# Fitting a minibinder to a LuxR family regulator

The surface this binder covers is mostly helical, with nonpolar and aromatic side chains through its middle and charged ones around its rim. It belongs to a LuxR family transcriptional regulator from Deinococcus maricopensis, and the sequence here may be just one domain of that protein.

Target sequence: MDVFDPALLDNAAQSPWGTPGTFAVIERRGRPWRLTCIETAEEHLYTVHGGQQYARDTGFRLNATAANRTDQLVPLTEARLTYLQVLAFQREVTQWQPSLDAPAQVRAYGALARAWRQASGPTS

The binder is a 79-residue minibinder that meets this surface with its first and second helices.

Starting binder sequence: SLAELSDRAIDLFEEAIRRMKERGMSRRDMLRLLIRALRVFRAVRKFERAGGGSSASPVKEEVEAFIRELEEILRSLDQ

A model of the two together, with the target as the first chain:
């Protein structure tokens, strides 16, 4: 699943929550953690992409382990999607090691860093 | 060349972000463009790291499309 797909919010707006094909978010420890999709909806549970199951009434993961006990399936919203996009952006930038032997890459990295500061800075 | 196209895309990207900020456009709009730029520059980096074992044409087309997108944004901000 690609958090940068521009159709994600349109899909969420066009599909009633909880129907098959609806994009959703898994929160862990109360924070957006992963983008997923509801594949089947049964009377008491949802099954998402990958086969994990969540209680329909509470959203909590069924048959949870200690590592995923706080996992909760929630609707995809703009705020949750933005949070996931920021996380994905940070991961991409961290994986991008600049090298003085590759000046075009250093220029590109610098431009991204400056743009990030402008986008994150206070509004005038 | 891909290098020339990449340099042009970088310059236009920085100007587009600067103008969007000056015009008070939303953080979301700027983040969307920033994410688009990251994908393009990452594609260029991956091609260059692979040592050019494949054609540069798909990456060049992606950079050219991004340049056209940036030029359109800049034109719209002038209106």
């Amino acid at each position: 699943m690609d958090v940068f797909d521009p159709a994600l919010l349109d899909n969420a707006a066009q599909s009633p929550w909880g129907t098959p094909g609806t994009f959703a978010v898994i929160e862990r420890r109360g924070r957006p953690w992963r983008l997923t999709c509801i594949e089947t909806a049964e009377e008491h549970l949802y099954t998402v992409h990958g086969g994990q199951q969540y209680a329909r009434d509470t959203g909590f993961r069924l048959n949870a382990t200690a590592a995923n006990r706080t996992d909760q399936l929630v609707p995809l919203t703009e705020a949750r999607l933005t949070y996931l996009q920021v996380l994905a952006f940070q991961r991409e930038v961290t994986q991008w090691q600049p090298s003085l032997d590759a000046p075009a890459q250093v220029r590109a990295y610098g431009a991204l860093a400056r743009a990030w500061r402008q986008a994150s800075g206070p509004t005038s | 060349s891909l290098a020339e196209l990449s340099d042009r895309a970088i310059d236009l990207f920085e100007e587009a972000i600067r103008r969007m900020k000056e015009r008070g456009m939303s953080r979301r709009d700027m983040l969307r463009l920033l994410i688009r730029a990251l994908r393009v520059f990452r594609a260029v980096r991956k091609f260059e790291r692979a040592g050019g074992g494949s054609s540069a044409s798909p990456v060049k087309e992606e950079v050219e499309a991004f340049i056209r997108e940036l030029e359109e944004i800049l034109r719209s901000l002038d209106q």

All structures and binding outcomes described here come from computation, and none is a measurement. Every change is made in the binder, and each trial is built on and compared with the running best, initially the starting design.

## Trial 1: F13L+K21R+E48K

In the first helix, F13 rests against the target's A111, L112 and A115, while K21 lies along target Q118 and hydrogen-bonds to its backbone. E48, in the second helix, only grazes target Q105. Should we prioritize F13L+K21R+E48K when choosing which binders to make?

There is no particular reason to: predicted binding is about the same, and the starting design stays. R21 does what the lysine did, L13 merely brushes target L112, and K48 finds no steady partner. Elsewhere, the binder's R32 gains a salt bridge to target E78, among other shifts, so gains and losses may cancel.

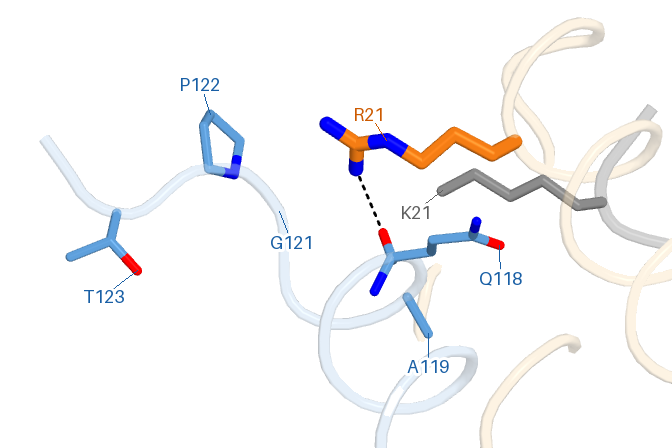
K21R beside target Q118, A119 and G121, with the old side chain gray, the new one orange and target residues blue. Here and below, any dashes link polar atoms that lie close in one sampled model; the text goes by what most predictions agree on, which may be fewer bonds.

## Trial 2: L31F+L34S+E48R

These positions all lie in the second helix. L31 touches target W116, L34 sits among target F89, L112, A115 and W116, and E48 skims target Q105. Is binding impaired by L31F+L34S+E48R?

Not at all; it is predicted to be enhanced, and this becomes the running best. F31 spreads across the target's Q85, V86, F89 and W116, S34 keeps only F89, and R48 still just skims Q105. An aromatic ring suits this aromatic patch, and a smaller neighbor at 34 may give it room, though this trial cannot apportion the credit.

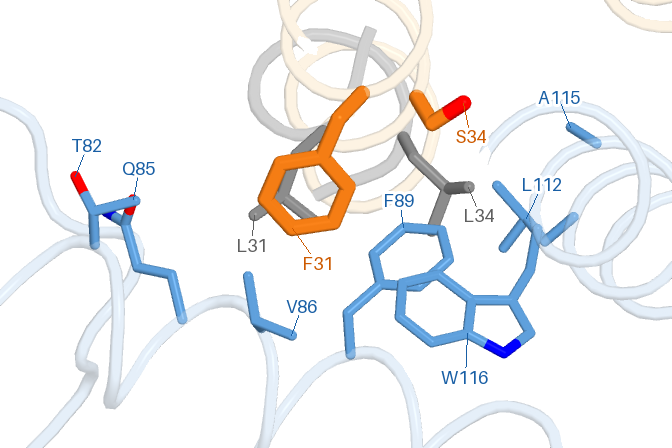
L31F and L34S among target Q85, V86, F89, L112, A115 and W116.

## Trial 3: I10Y+S34Y+R42K

I10, in the first helix, lies against target R107 and A108. In the second, S34 touches target F89, and R42 forms salt bridges with target D2 and E92. Is I10Y+S34Y+R42K predicted to be the better binder?

No, it is predicted to be far worse and is set aside. The complex has no reliable modelled arrangement, so new contacts cannot be read. Tyrosine may be too bulky at 10 or 34, or lysine may bridge the acids less well than arginine.

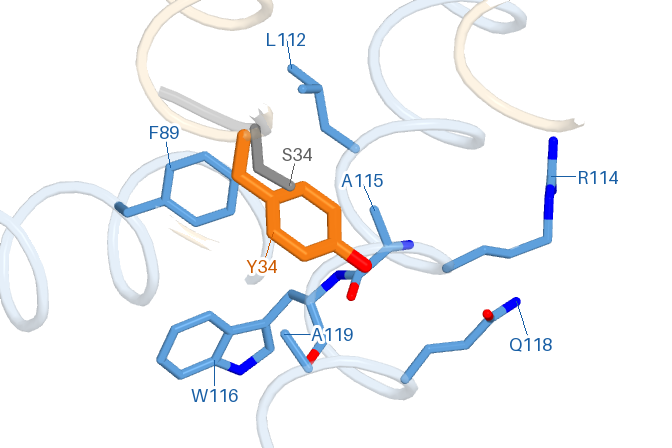
S34Y laid onto the earlier design's pose, near target F89, L112, A115 and W116.

## Trial 4: F13Y+R39P

F13 still rests on target A111, L112 and A115. R39, in the second helix, touches target F4 and P6 and hydrogen-bonds to the backbone of F4. Suppose F13Y+R39P were present. Would this become a poorer binder?

No, a better one by prediction, and both changes are carried forward. Y13 keeps to target A111 and P39 to target F4. The binder's E14 gains a salt bridge to target R107 as its D7 loses one, and F31 now reaches target A115. Proline often bends or strains a helix, so perhaps the binder settles differently, but neither change is tested alone.

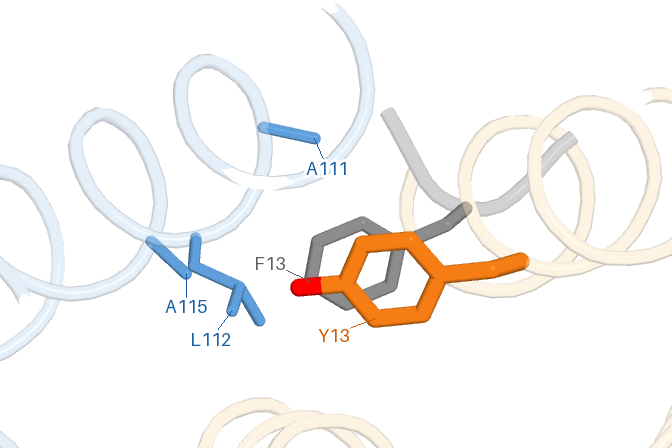
F13Y beside target A111, L112 and A115.

## Trial 5: R27Y

R27, early in the second helix, hydrogen-bonds to the target's T123 and to the backbone of its Q118, A119 and G121. If we swap in R27Y, does the binder hold on any differently?

Yes, it is predicted to hold on better, making this the new running best. Y27 gives up those hydrogen bonds and lies against target Q118. Exposed hydrogen bonds near a chain's end compete with water and may be worth little, whereas a fairly rigid ring could cover this spot at less cost in lost motion.

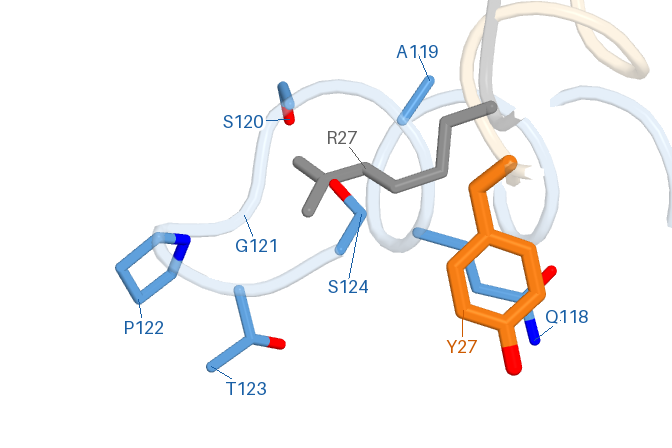
R27Y beside the target stretch from Q118 to S124.

## Trial 6: E14D

From the first helix, E14 forms salt bridges with target R107 and R114. Does E14D weaken or strengthen binding?

It weakens predicted binding greatly and is dropped. D14 still pairs with target R114 but no longer with R107, and the binder's R42 stops resting on target E92. The charge is unchanged, so the likely problem is reach: aspartate is one methylene shorter. It is also less favorable in a helix.

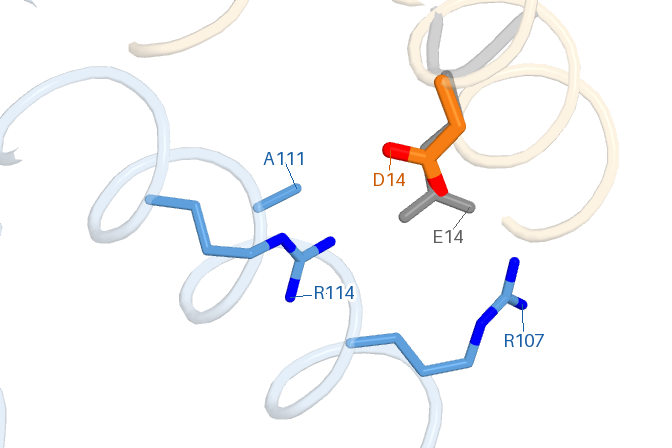
E14D near target R107, A111 and R114.

## Trial 7: L38M

L38, in the middle of the second helix, nestles among target F4, F89, E92 and L112. Should we move L38M up the list of binders to make?

No, move it well down: predicted binding falls sharply, and no dependable pose emerges. Methionine is also nonpolar and similar in size, but it is unbranched and more flexible. This pocket probably selects for leucine's shape as well as its hydrophobicity.

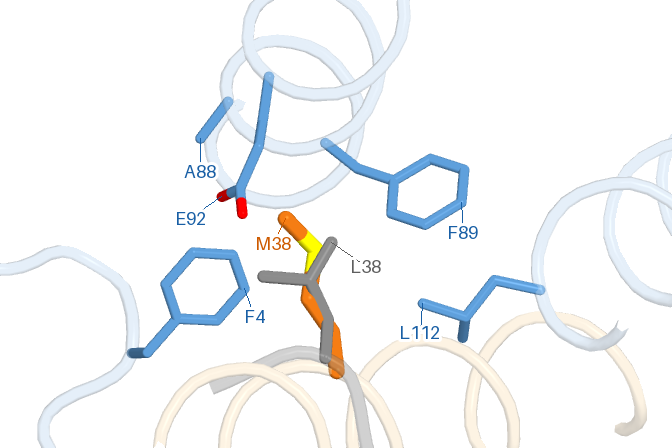
L38M among target F4, A88, F89, E92 and L112.

## Trial 8: E14D+R28N

E14 again starts out paired with target R107 and R114, while R28, in the second helix, only brushes target A119. Does E14D+R28N impair binding?

Yes, severely, according to the prediction, so the running best stands. D14 keeps only R114, and N28 has no lasting contact. The binder's D7 picks up target R107, but its R45 and R49 lose contacts with target D101 and L100, respectively. Trial 6 suggests that the shortened acid is enough to account for the decline.

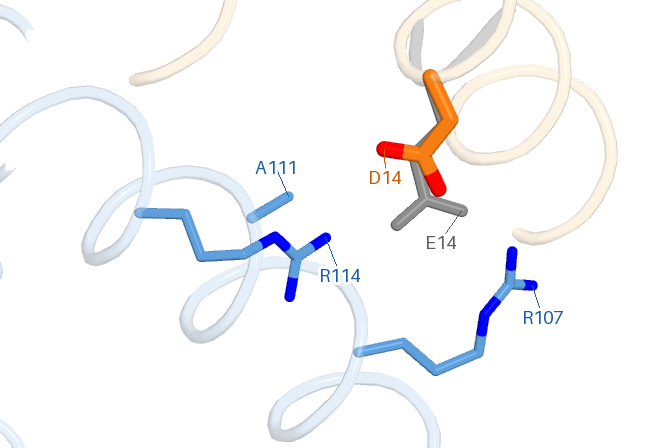
E14D, from the E14D+R28N variant, with target R107, A111 and R114.

## Trial 9: E14D+Y27Q+R28L

Besides E14 with its arginine partners, this trial alters Y27, which lies on target Q118, and R28, at the fringe of target A119. Do we expect E14D+Y27Q+R28L to be the better binder?

No, it is predicted to be worse and is not kept. D14 again holds only target R114, and the binder's D7 takes up R107. Q27 scarcely meets target Q118, and L28 has no stable partner. The decline is milder than with E14D alone, a difference the contacts do not explain.

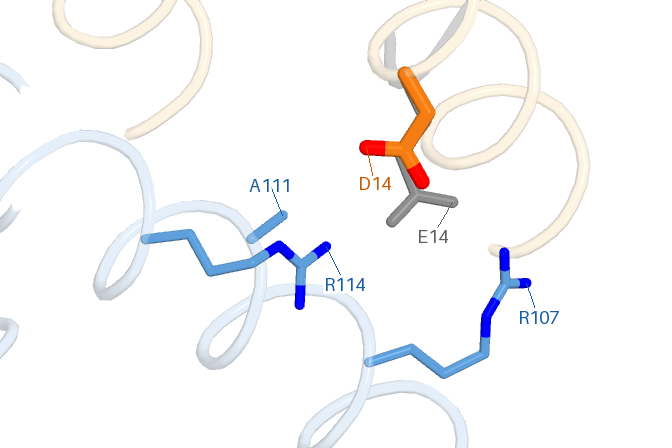
E14D, from the E14D+Y27Q+R28L variant, with target R107, A111 and R114.

## Trial 10: E14D+S34G+I35T

E14 bridges target R107 and R114. In the second helix, S34 touches target F89, and I35 fits against target F4, Q85 and F89. With E14D+S34G+I35T in place, would we have a poorer binder?

Yes, a much poorer one is predicted, with no trustworthy placement on the target, and it is discarded. E14D is already costly alone. Glycine may also loosen the helix, and threonine puts a hydroxyl into a largely nonpolar contact, but their shares are unknown.

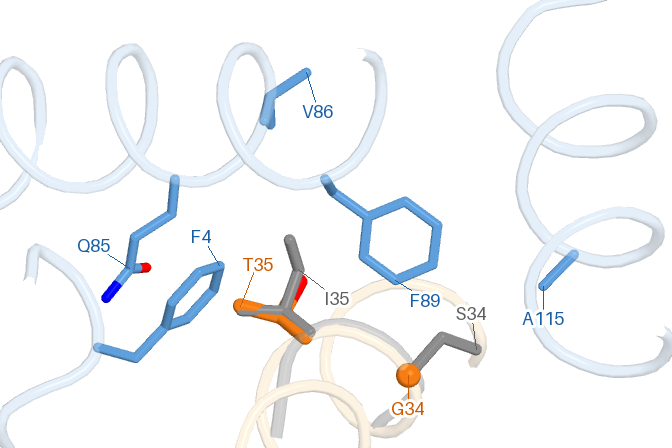
I35T and S34G laid onto the earlier design's pose, near target F4, Q85, V86 and F89.

## Trial 11: L38N

We return to L38, enclosed by target F4, F89, E92 and L112. If L38N goes in, does the binder's grip change?

Yes, it is predicted to lose much of its grip, leaving its position uncertain, so leucine stays. Asparagine branches much as leucine does, but its amide needs hydrogen-bond partners that this mostly nonpolar pocket is unlikely to supply. Together with trial 7, this suggests that shape and nonpolar character both matter.

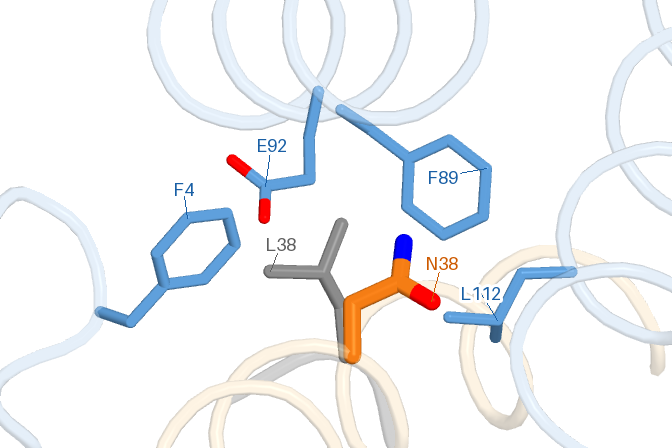
L38N laid onto the earlier design's pose, among target F4, F89, E92 and L112.

## Trial 12: D11G+A37V

D11, in the first helix, forms a salt bridge with target R107. A37, in the second, lightly touches target L112. Does D11G+A37V strengthen binding or weaken it?

It weakens it markedly in the prediction, gives no convincing pose and is left behind. Glycine removes the charge facing R107, while valine adds bulk where there may be little room. Both also favor helices less than the residues they replace, so either could be responsible.

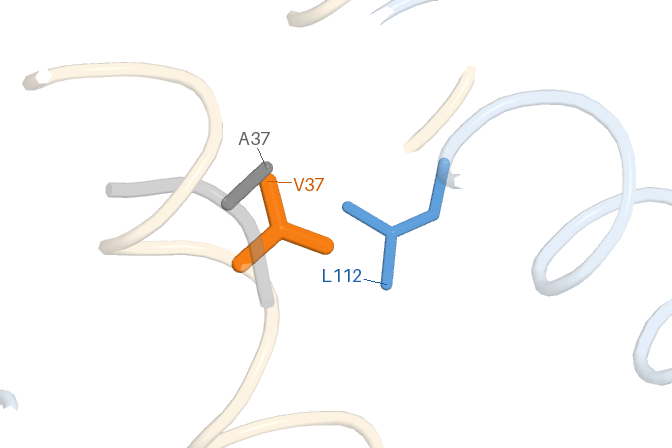
A37V beside target L112.

## Trial 13: F31L

F31 now covers target F89, A115, W116 and A119, and this change restores the starting residue. Does F31L deserve priority among binders to make?

No, predicted binding falls, and phenylalanine stays. L31 keeps F89, W116 and A119 but loses A115. The binder's Y13, Y27 and L38 gain contacts without making up the difference. This isolates the ring's value in the running best: it probably fills the patch more completely than leucine.

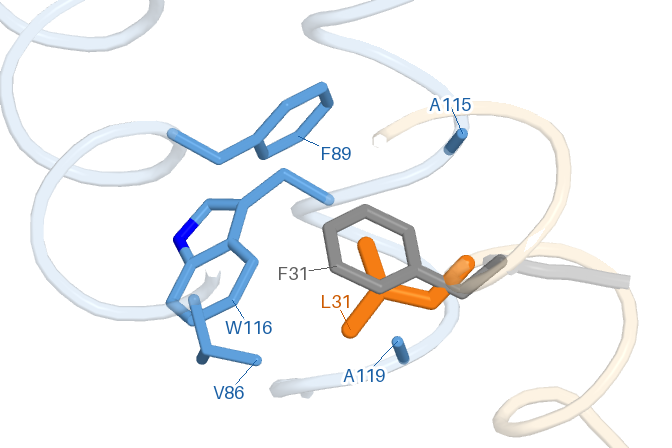
F31L among target V86, F89, A115, W116 and A119.

## Trial 14: R48G

R48, late in the second helix, makes only glancing contact with target A102 and Q105. Is binding harmed by R48G?

Yes, it is predicted to be badly impaired, with no credible pose, so arginine is retained. Such light contacts do not explain so large a loss. Earlier designs manage with glutamate or lysine here, so the trouble may be glycine itself, destabilizing the helix that presents the binder's R45 and R49 to the target.

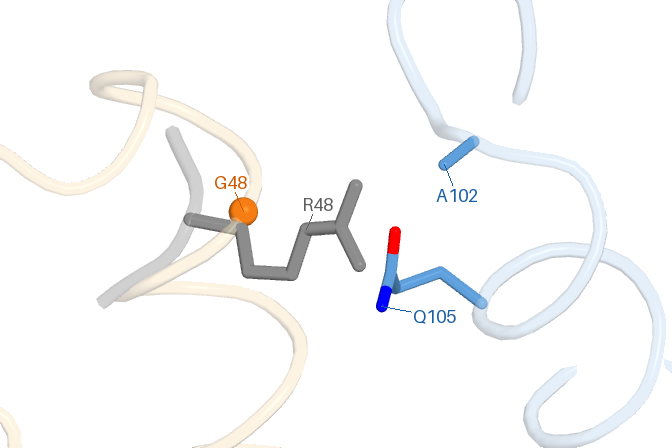
R48G laid onto the earlier design's pose, near target A102 and Q105.

## Trial 15: D7S+K21V+F31M

In the first helix, D7 grazes target A104 and R107, and K21 grazes target Q118. F31 sits on target F89, A115, W116 and A119. Is D7S+K21V+F31M predicted to outdo the running best?

No, it is predicted to bind far worse, cannot be placed reliably and is not adopted. Losing the ring at 31 is a plausible contributor, given trial 13. The other changes could also matter, since trial 14 shows that a lightly touching position need not be safe to alter.

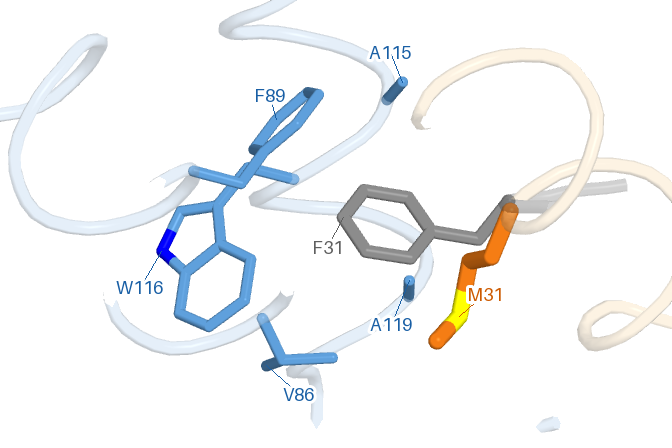
F31M laid onto the earlier design's pose, near target F89, A115, W116 and A119.

## Trial 16: L38F+F41Y+R42K

Along the second helix, L38 fills its pocket around target F89 and L112, and F41 rests on target A108 and L112. R42 pairs with target D2 and leans on target E92. Suppose we introduce L38F+F41Y+R42K. Is the result a poorer binder?

Yes, predicted to be far poorer, with an unresolved pose, and the running best remains. Phenylalanine may overfill a pocket already sensitive to methionine and asparagine. A hydroxyl at 41 or a shorter base at 42 could add to the cost.

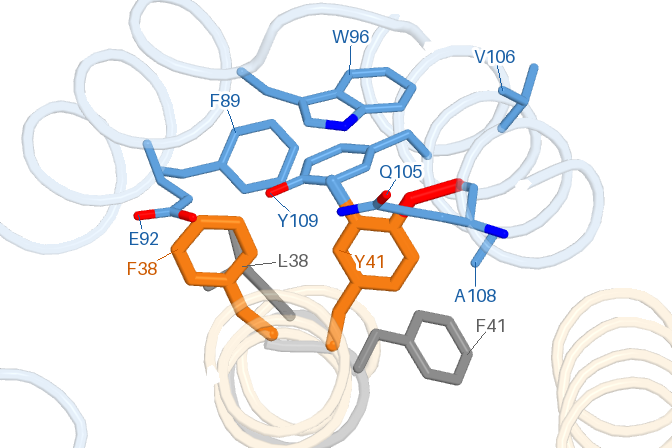
L38F and F41Y near target F89, E92, W96, A108 and Y109.

## Trial 17: E14S+F31L

E14 holds target R107 and R114, and F31 covers the patch around target F89 and W116. If we swap in E14S+F31L, does the binder hold on differently?

Yes, its predicted hold is much weaker, and the pair is dropped. S14 loses the salt bridges and merely brushes target A111, while L31 again misses target A115. The binder's D7 steps in at R107, apparently to little avail. The fall exceeds that of F31L alone, which points to an added cost from losing the glutamate.

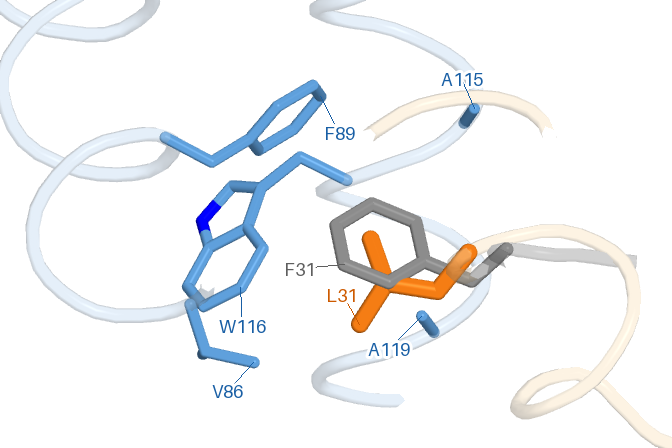
F31L, from the E14S+F31L variant, with target F89, A115, W116 and A119.

## Trial 18: D7N+Y27R+F41I

D7 lies at the edge of target A104 and R107, Y27 rests on target Q118, and F41 covers target A108 and L112. Does D7N+Y27R+F41I weaken or strengthen binding?

It is predicted to weaken it substantially, yields no clear pose and is not carried forward. Y27R undoes the gain of trial 5. Isoleucine may also leave a gap where the ring at 41 sat, and asparagine removes a charge near target R107, though neither is tested separately.

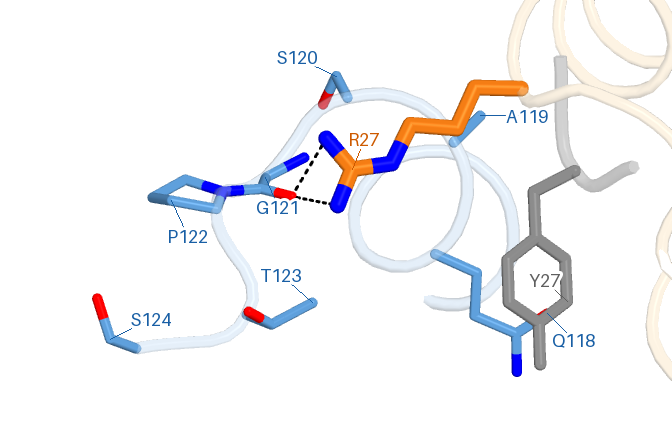
Y27R beside the target stretch from Q118 to S124.

## Trial 19: E14S+I35M

E14 pairs with target R107 and R114, and I35 sits against target F4, Q85 and F89. Should E14S+I35M be a priority for making?

No, predicted binding falls steeply, and the running best is unchanged. The modelled complex is too uncertain to show new contacts. Serine cannot replace the glutamate's salt bridges, and flexible methionine may fit less snugly than isoleucine, but the effects cannot be separated.

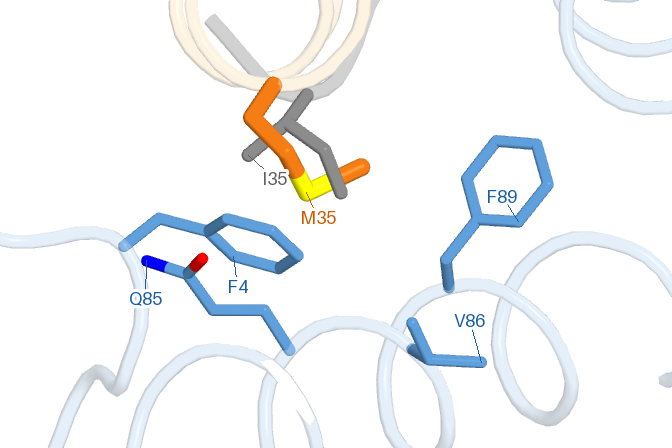
I35M near target F4, Q85, V86 and F89.

## What this target wants from a binder

The best design overall comes from trial 5 and carries F13Y+R27Y+L31F+L34S+R39P+E48R. It is predicted to bind far better than the starting design, with a confidently modelled interface.

Final binder sequence: SLAELSDRAIDLYEEAIRRMKERGMSYRDMFRLSIRALPVFRAVRKFRRAGGGSSASPVKEEVEAFIRELEEILRSLDQ

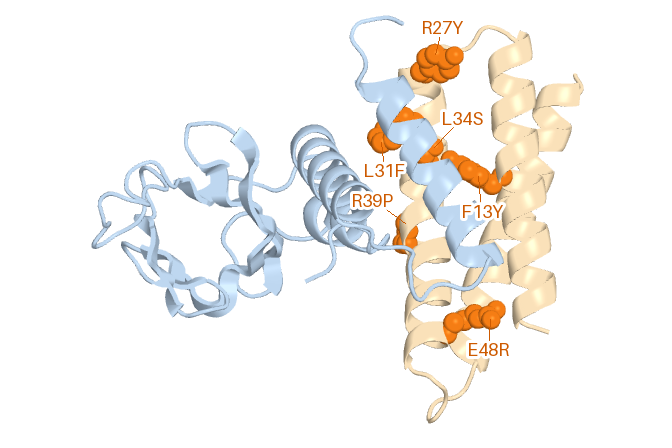
The whole final complex, with the target pale blue, the binder pale orange and side chains that differ from the start as orange spheres.

The predictions favor a closely fitted nonpolar center on the binder's second helix. The firmest evidence is for leucine at 38, among target F4, F89, E92 and L112, and phenylalanine at 31, against target F89, A115 and W116. At 27, they prefer tyrosine to arginine beside target Q118. I35 and F41 extend this center, and I10 covers target A104, R107 and A108, though these are only ever changed alongside other positions. Y13, S34 and P39 likewise arrive in groups, so their individual worth is unknown.

Around the rim, the predictions favor complementary charges with enough reach, most clearly glutamate at 14 facing target R107 and R114. In the final model, the binder's D11 also pairs with target R107, its R42 with target D2, and its R45 and R49 with target D101.

The predictions argue against shortening or neutralizing E14, replacing L38 even with methionine, trading the ring at 31 for leucine, and placing glycine at 48. On this surface, a change that looks conservative or peripheral can carry a large predicted cost.